The target is profilin from Anthozoa.

Target sequence: MSWQNFVEESLLGTSQVARAAIHGLDGKRYASSAGFVVLPSEAQALISGITKDPSPFYSKGIAVNRTKYIFVRSDPGHAIYCRKGKEGVVAVKTNKCLLIGGYTDGMQAGWCSAVIEKLANYFIAIGY

Starting binder sequence: QSKTLEEYVEMFREAAREVKEKYGGNEERLKAAAFRFLLRISIKHKIDDEEYKELVKEIAKIIKEFQ

Co-folded model of the target and the binder:
Amino acid sequence: MSWQNFVEESLLGTSQVARAAIHGLDGKRYASSAGFVVLPSEAQALISGITKDPSPFYSKGIAVNRTKYIFVRSDPGHAIYCRKGKEGVVAVKTNKCLLIGGYTDGMQAGWCSAVIEKLANYFIAIGY
Amino acid sequence: QSKTLEEYVEMFREAAREVKEKYGGNEERLKAAAFRFLLRISIKHKIDDEEYKELVKEIAKIIKEFQ
């Protein structure tokens, strides 16, 4: 799988996602946009929040690329959404990976999340 | 109005043939091209989530059979 190509062409190339990363379910980084370095521990926490228990995020926030975001919501087994001011991040789990996408000021959170969700649905359909 | 599911699938088969001609049947190139096609169709033709999921299923079958 050409993970970096999906980050650059399929996510950033839409102009609806400002930053993106793809991680394995063990937290290992497969790809990232420039300057968006999600730590393996941050990815593991996101995966745990998606699959087990998001409640630590409610008061402590969510660390992504060493920035603390406010928890917005969880779709259990599927996704977590978080925000910091006019920026935000969505993390969506597939069968084999975690897709992380972010938007910045002047972008639409809904369009960013729609692109990430569509890619997640596509990955699931092709076996990831 | 928009195209039928079968018409979108045939458009993708043409795009897949072009990928095969250009890159020698590289499956990874096809996977990337398939998502770009899906996203383009979703935006340009304003297909809803259920139509998207149906199209994704058909395209996944084509990718699986790609030789």

Every structure and every effect on binding described here comes from computation, with no experiment behind it.

Problem. With the starting design as the reference, how does the binder edit L38->Y in helix 2 fare?

Solution. The variant ranks far lower. L38 rests against the target's Y122, whereas with tyrosine there is no reliable model of the complex. The space beside the target's ring may suit a leucine but be too tight for a rigid aromatic side chain.

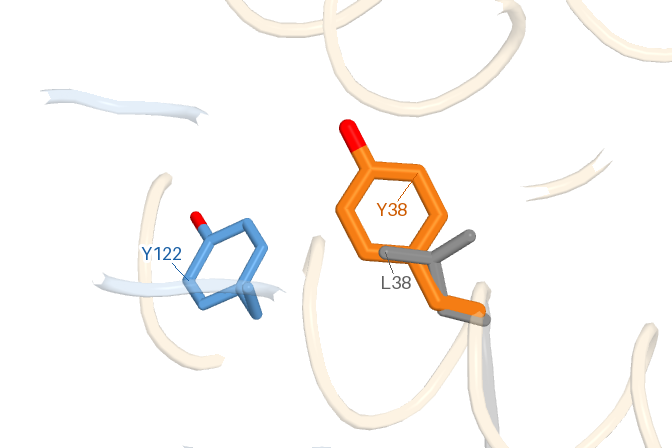
L38->Y beside target Y122, with the old side chain gray, the new one orange and target residues blue. The close-ups each come from a single predicted structure, whose polar contacts are dashed; a bond that most other predictions lack is treated as absent in the text.

Problem. What follows from Y52->F in binder helix 3?

Solution. A large predicted loss follows. Y52 lies against target K118 and hydrogen-bonds to its backbone, and the variant has no dependable binding pose. Phenylalanine keeps the ring and lacks only the hydroxyl, which suggests that this hydrogen bond helps position the binder.

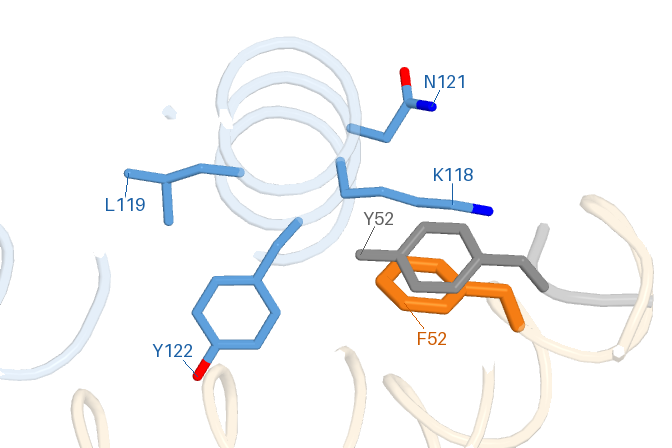
Y52->F with target K118, L119, N121 and Y122.

Problem. How do L38->R in binder helix 2 and A60->M in helix 3 do together?

Solution. The pair ranks far below the reference. L38 and A60 make nonpolar contacts with target Y122 and A125, respectively, and the new complex cannot be modelled with confidence. Arginine's charge or methionine's length could be responsible, but their effects cannot be separated.

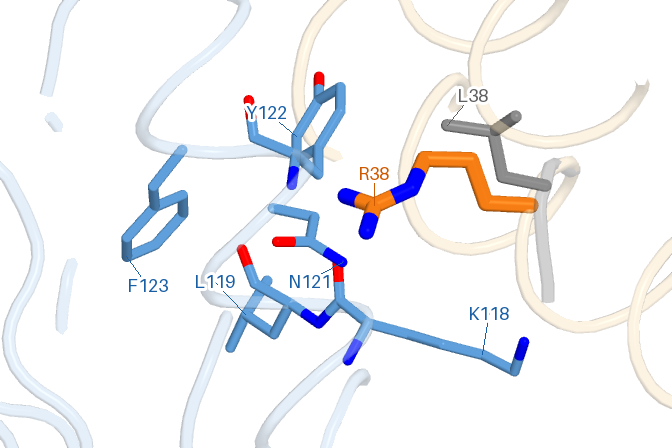
L38->R, laid onto the reference pose, near target K118, Y122 and F123.

Problem. What is the effect of Y52->I with V56->K, both in binder helix 3?

Solution. The predicted loss is large, and the binder's placement becomes uncertain. Isoleucine cannot reproduce Y52's hydrogen bond to target K118, and lysine brings a charge to where V56 meets target Y122. Either could hurt, although Y52->F shows that a change at position 52 alone can cause such a drop.

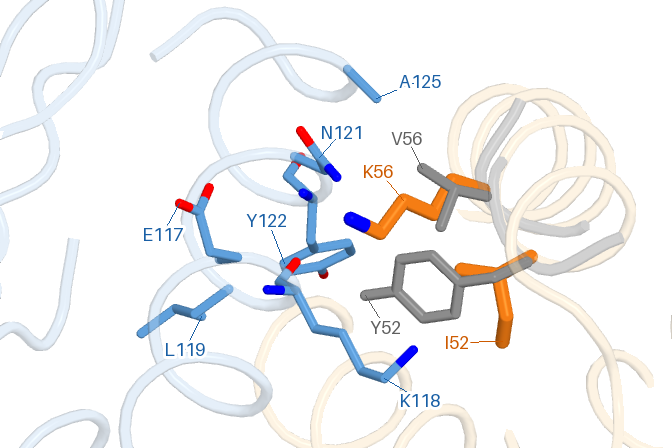
Y52->I and V56->K, laid onto the reference pose, near target K118, N121 and Y122.

Problem. Where does a variant with E28->D and A33->E in binder helix 2 rank?

Solution. It ranks higher and becomes the reference, so both edits carry forward. E28 touches target M1 and hydrogen-bonds to the backbone of S2. The shorter D28 stays against M1 and bonds to that residue's backbone instead. Position 33 has no lasting target contact before or after. Aspartate may fit the target's N-terminus better, but neither edit can be credited alone.

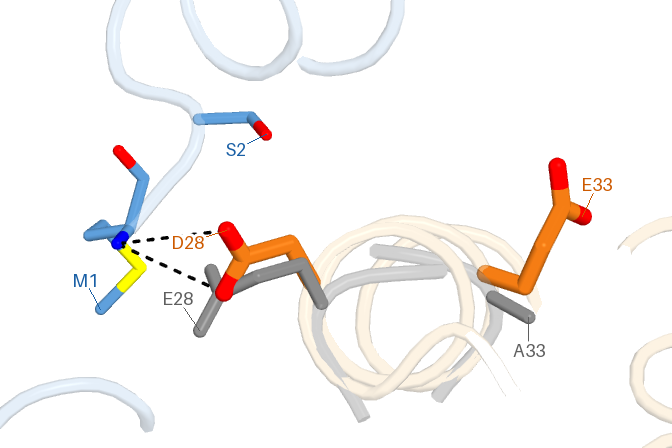
E28->D and A33->E, with target M1 and S2.

Problem. How does R36->Y in binder helix 2 compare with the reference?

Solution. It ranks lower. R36, which forms a salt bridge with target E9 in the starting design, only grazes E9 and S10 in the reference. Tyrosine makes no stable contact at all. A stiff ring may be poorly suited to these polar neighbors.

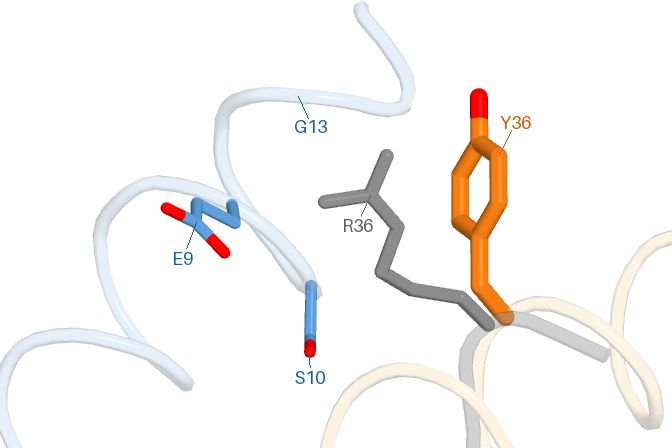
R36->Y near target E9, S10 and G13.

Problem. What does R36->N do at the same binder position?

Solution. The rank is essentially unchanged, and the reference keeps R36. Asparagine replaces arginine's glancing contacts with a hydrogen bond to target S10. A positive charge therefore seems dispensable here if another polar group can engage the surface.

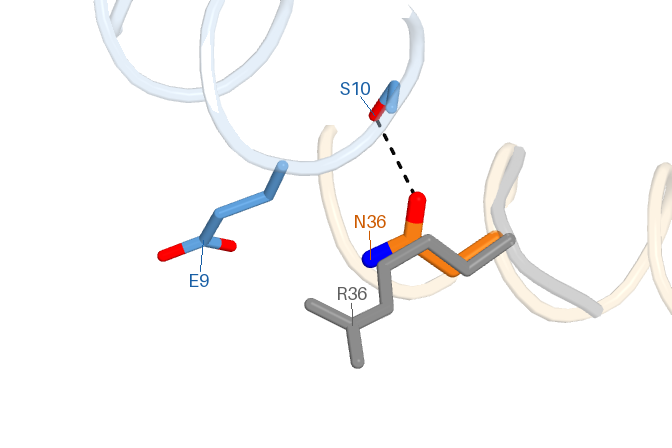
R36->N with target E9 and S10.

Problem. What comes of F35->I in binder helix 2?

Solution. The variant falls far below the reference. F35 nestles among target S10, K118, L119 and Y122, bridging two helices, and with isoleucine no trustworthy pose emerges. A smaller, branched side chain probably cannot cover the same surface as the flat ring.

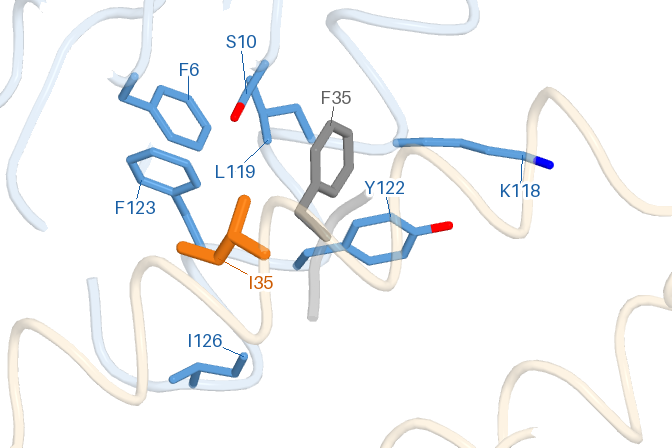
F35->I amid target residues including S10, K118, L119 and Y122.

Problem. How does A60->D in binder helix 3 affect the ranking?

Solution. It brings a large predicted loss. A60 sits against target A125, while D60 meets I126 instead. Elsewhere, binder D28 gives up its hydrogen bond and packing with target M1 and touches S2, binder K31 moves from M1 to F6, and binder L39 reaches V115. A carboxylate on this nonpolar patch plausibly shifts the whole binder.

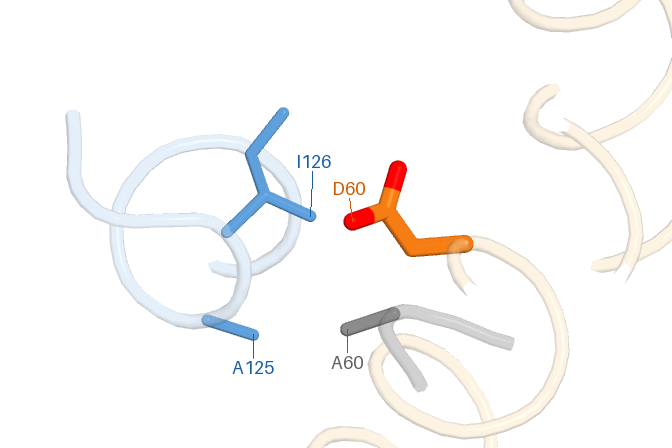
A60->D with target A125 and I126.

Problem. What happens when D28->T joins F35->L in binder helix 2?

Solution. This variant ranks much lower and lacks a reliable pose. The edits remove both the aspartate that bonds to target M1 and the ring that lies among S10, K118, L119 and Y122. The result agrees with F35->I in suggesting that an aliphatic side chain is a poor substitute, though threonine may contribute.

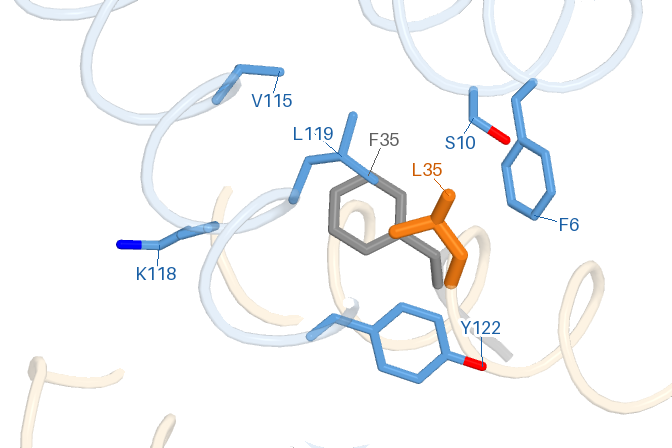
F35->L among target residues including S10, K118, L119 and Y122.

Problem. How do A32->G and A34->E fare together in binder helix 2?

Solution. They give a large predicted loss. In the reference, A32 brushes target F6 and S10, and A34 lies against Y122. The variant's binding arrangement is uncertain. Glycine tends to destabilize helices, and glutamate puts bulk and charge beside the target's ring, so either could be at fault.

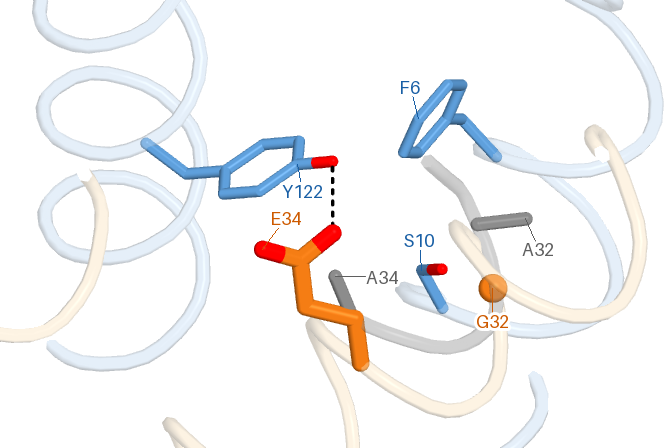
A32->G and A34->E with target F6, S10 and Y122.

Problem. What is the outcome of K31->P in binder helix 2?

Solution. Proline ranks lower than lysine. K31 reaches target M1 and I126, and its backbone hydrogen-bonds to Y122. P31 keeps that bond but trades the side-chain contacts for one with F6. Shorter reach may explain the drop, as may proline's tendency to strain a helix.

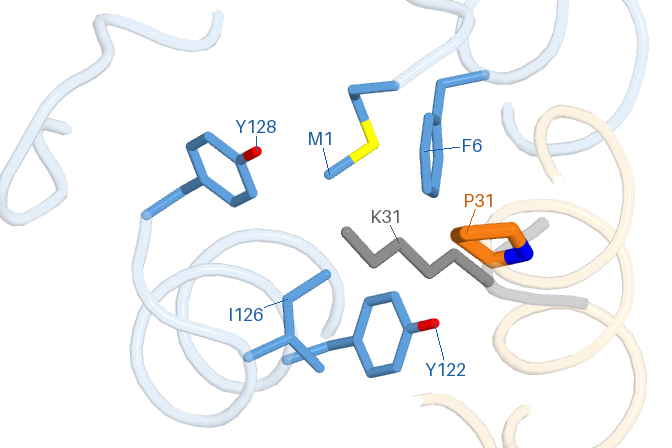
K31->P with target M1, F6, Y122 and I126.

Problem. Where does R29->T in binder helix 2, combined with A60->E in helix 3, stand?

Solution. It ranks far lower, with no convincing model of the complex. Threonine cannot keep the salt bridge that R29 forms with target E9, and glutamate places a charge where A60 meets target A125. The latter echoes A60->D, but the share of each edit is unknown.

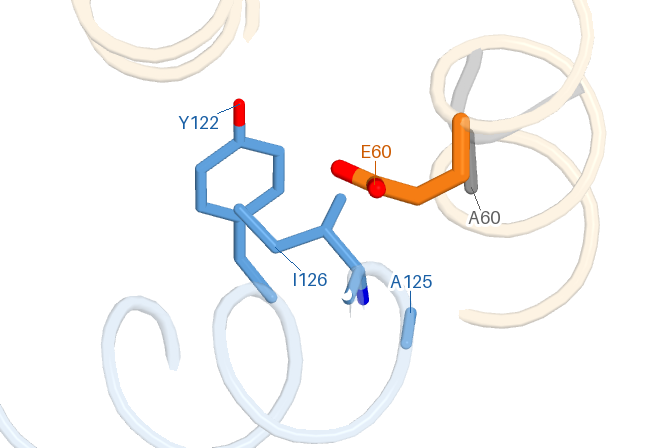
A60->E, laid onto the reference pose, near target Y122, A125 and I126.

Problem. What does S42->K in binder helix 2 do?

Solution. The model predicts a large loss. S42 makes only light contact with target K118, yet the lysine variant cannot be placed with confidence. A long, positive side chain next to another lysine could cause both crowding and repulsion.

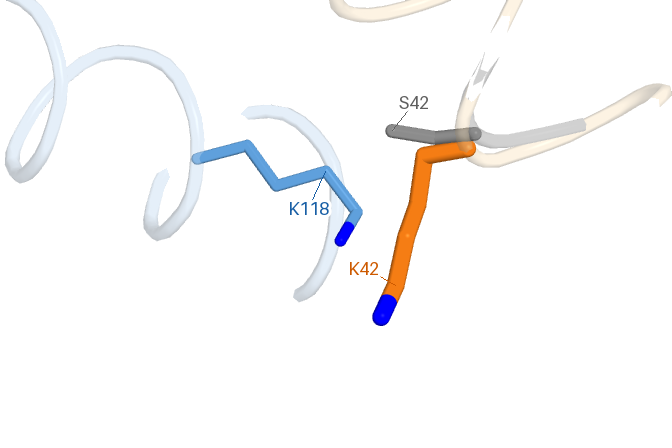
S42->K, laid onto the reference pose, beside target K118.

Problem. How does A32->V in binder helix 2 fare?

Solution. It yields a predicted gain, and this variant becomes the reference. Where alanine only skims target F6 and S10, valine packs against F6 and E9, although binder K31 loses its contact with target M1. The added methyl groups probably fill space that alanine leaves open.

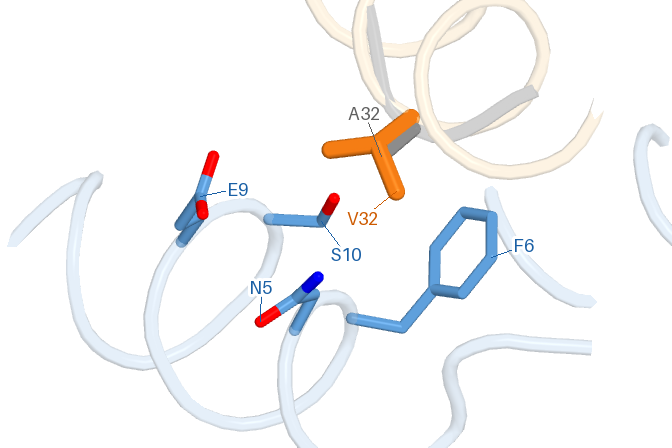
A32->V with target N5, F6, E9 and S10.

Problem. What results from V56->F in binder helix 3?

Solution. The variant ranks far lower. V56 touches target Y122, and F56 extends to N121 and A125 as well, while binder L39 gains contact with target K118. However, binder Y52 loses its hydrogen bond and packing with K118, and binder A60 leaves A125. The ring seems to win its contacts by displacing more valuable ones.

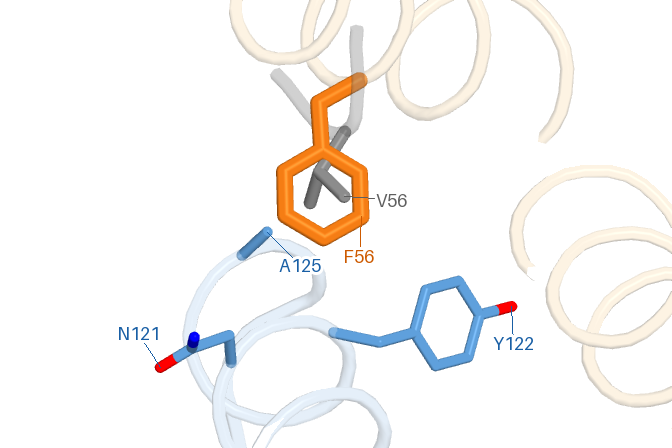
V56->F with target N121, Y122 and A125.

The best design overall carries E28->D, A32->V and A33->E. It ranks higher than the start and has a confidently predicted interface.

Final binder sequence: QSKTLEEYVEMFREAAREVKEKYGGNEDRLKVEAFRFLLRISIKHKIDDEEYKELVKEIAKIIKEFQ

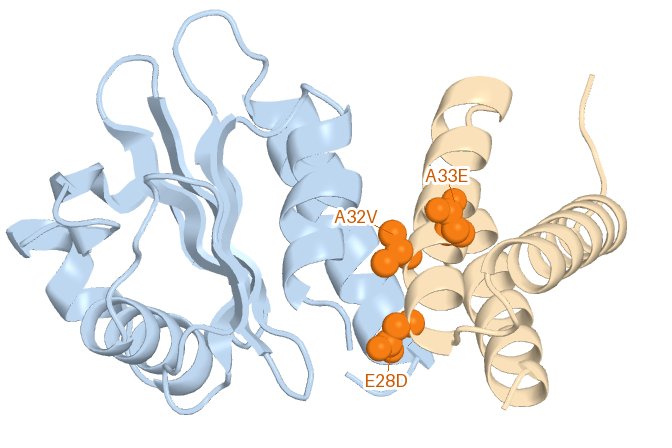
The final complex, with the target pale blue, the binder pale orange and side chains that differ from the start as orange spheres.

The predictions favor a close, largely nonpolar fit around the target's Y122. Binder A34, L38, V56 and I63 lie against it, the backbone of K31 hydrogen-bonds to it, and F35 spans it together with target S10, K118 and L119. The preferred side chains are phenylalanine at binder position 35, compact aliphatics at 38 and 56, and alanine at 60, facing target A125 and I126. Position 52 favors tyrosine, apparently for its hydrogen bond to the backbone of target K118.

Near the target's N-terminus, the predictions favor valine at binder position 32, against F6 and E9, and lysine over proline at 31. Binder D28 bonds to target M1, though its benefit is not separated from that of E33, which ends up close to the like charge of target E9. Binder R29 and R36 form salt bridges with E9 in the final model, and asparagine does about as well at 36 in the variant that tests it.

The predictions argue against aromatic rings at binder positions 36, 38 and 56, an acid at 60, lysine at 42, and any loss of the ring at 35 or the hydroxyl at 52.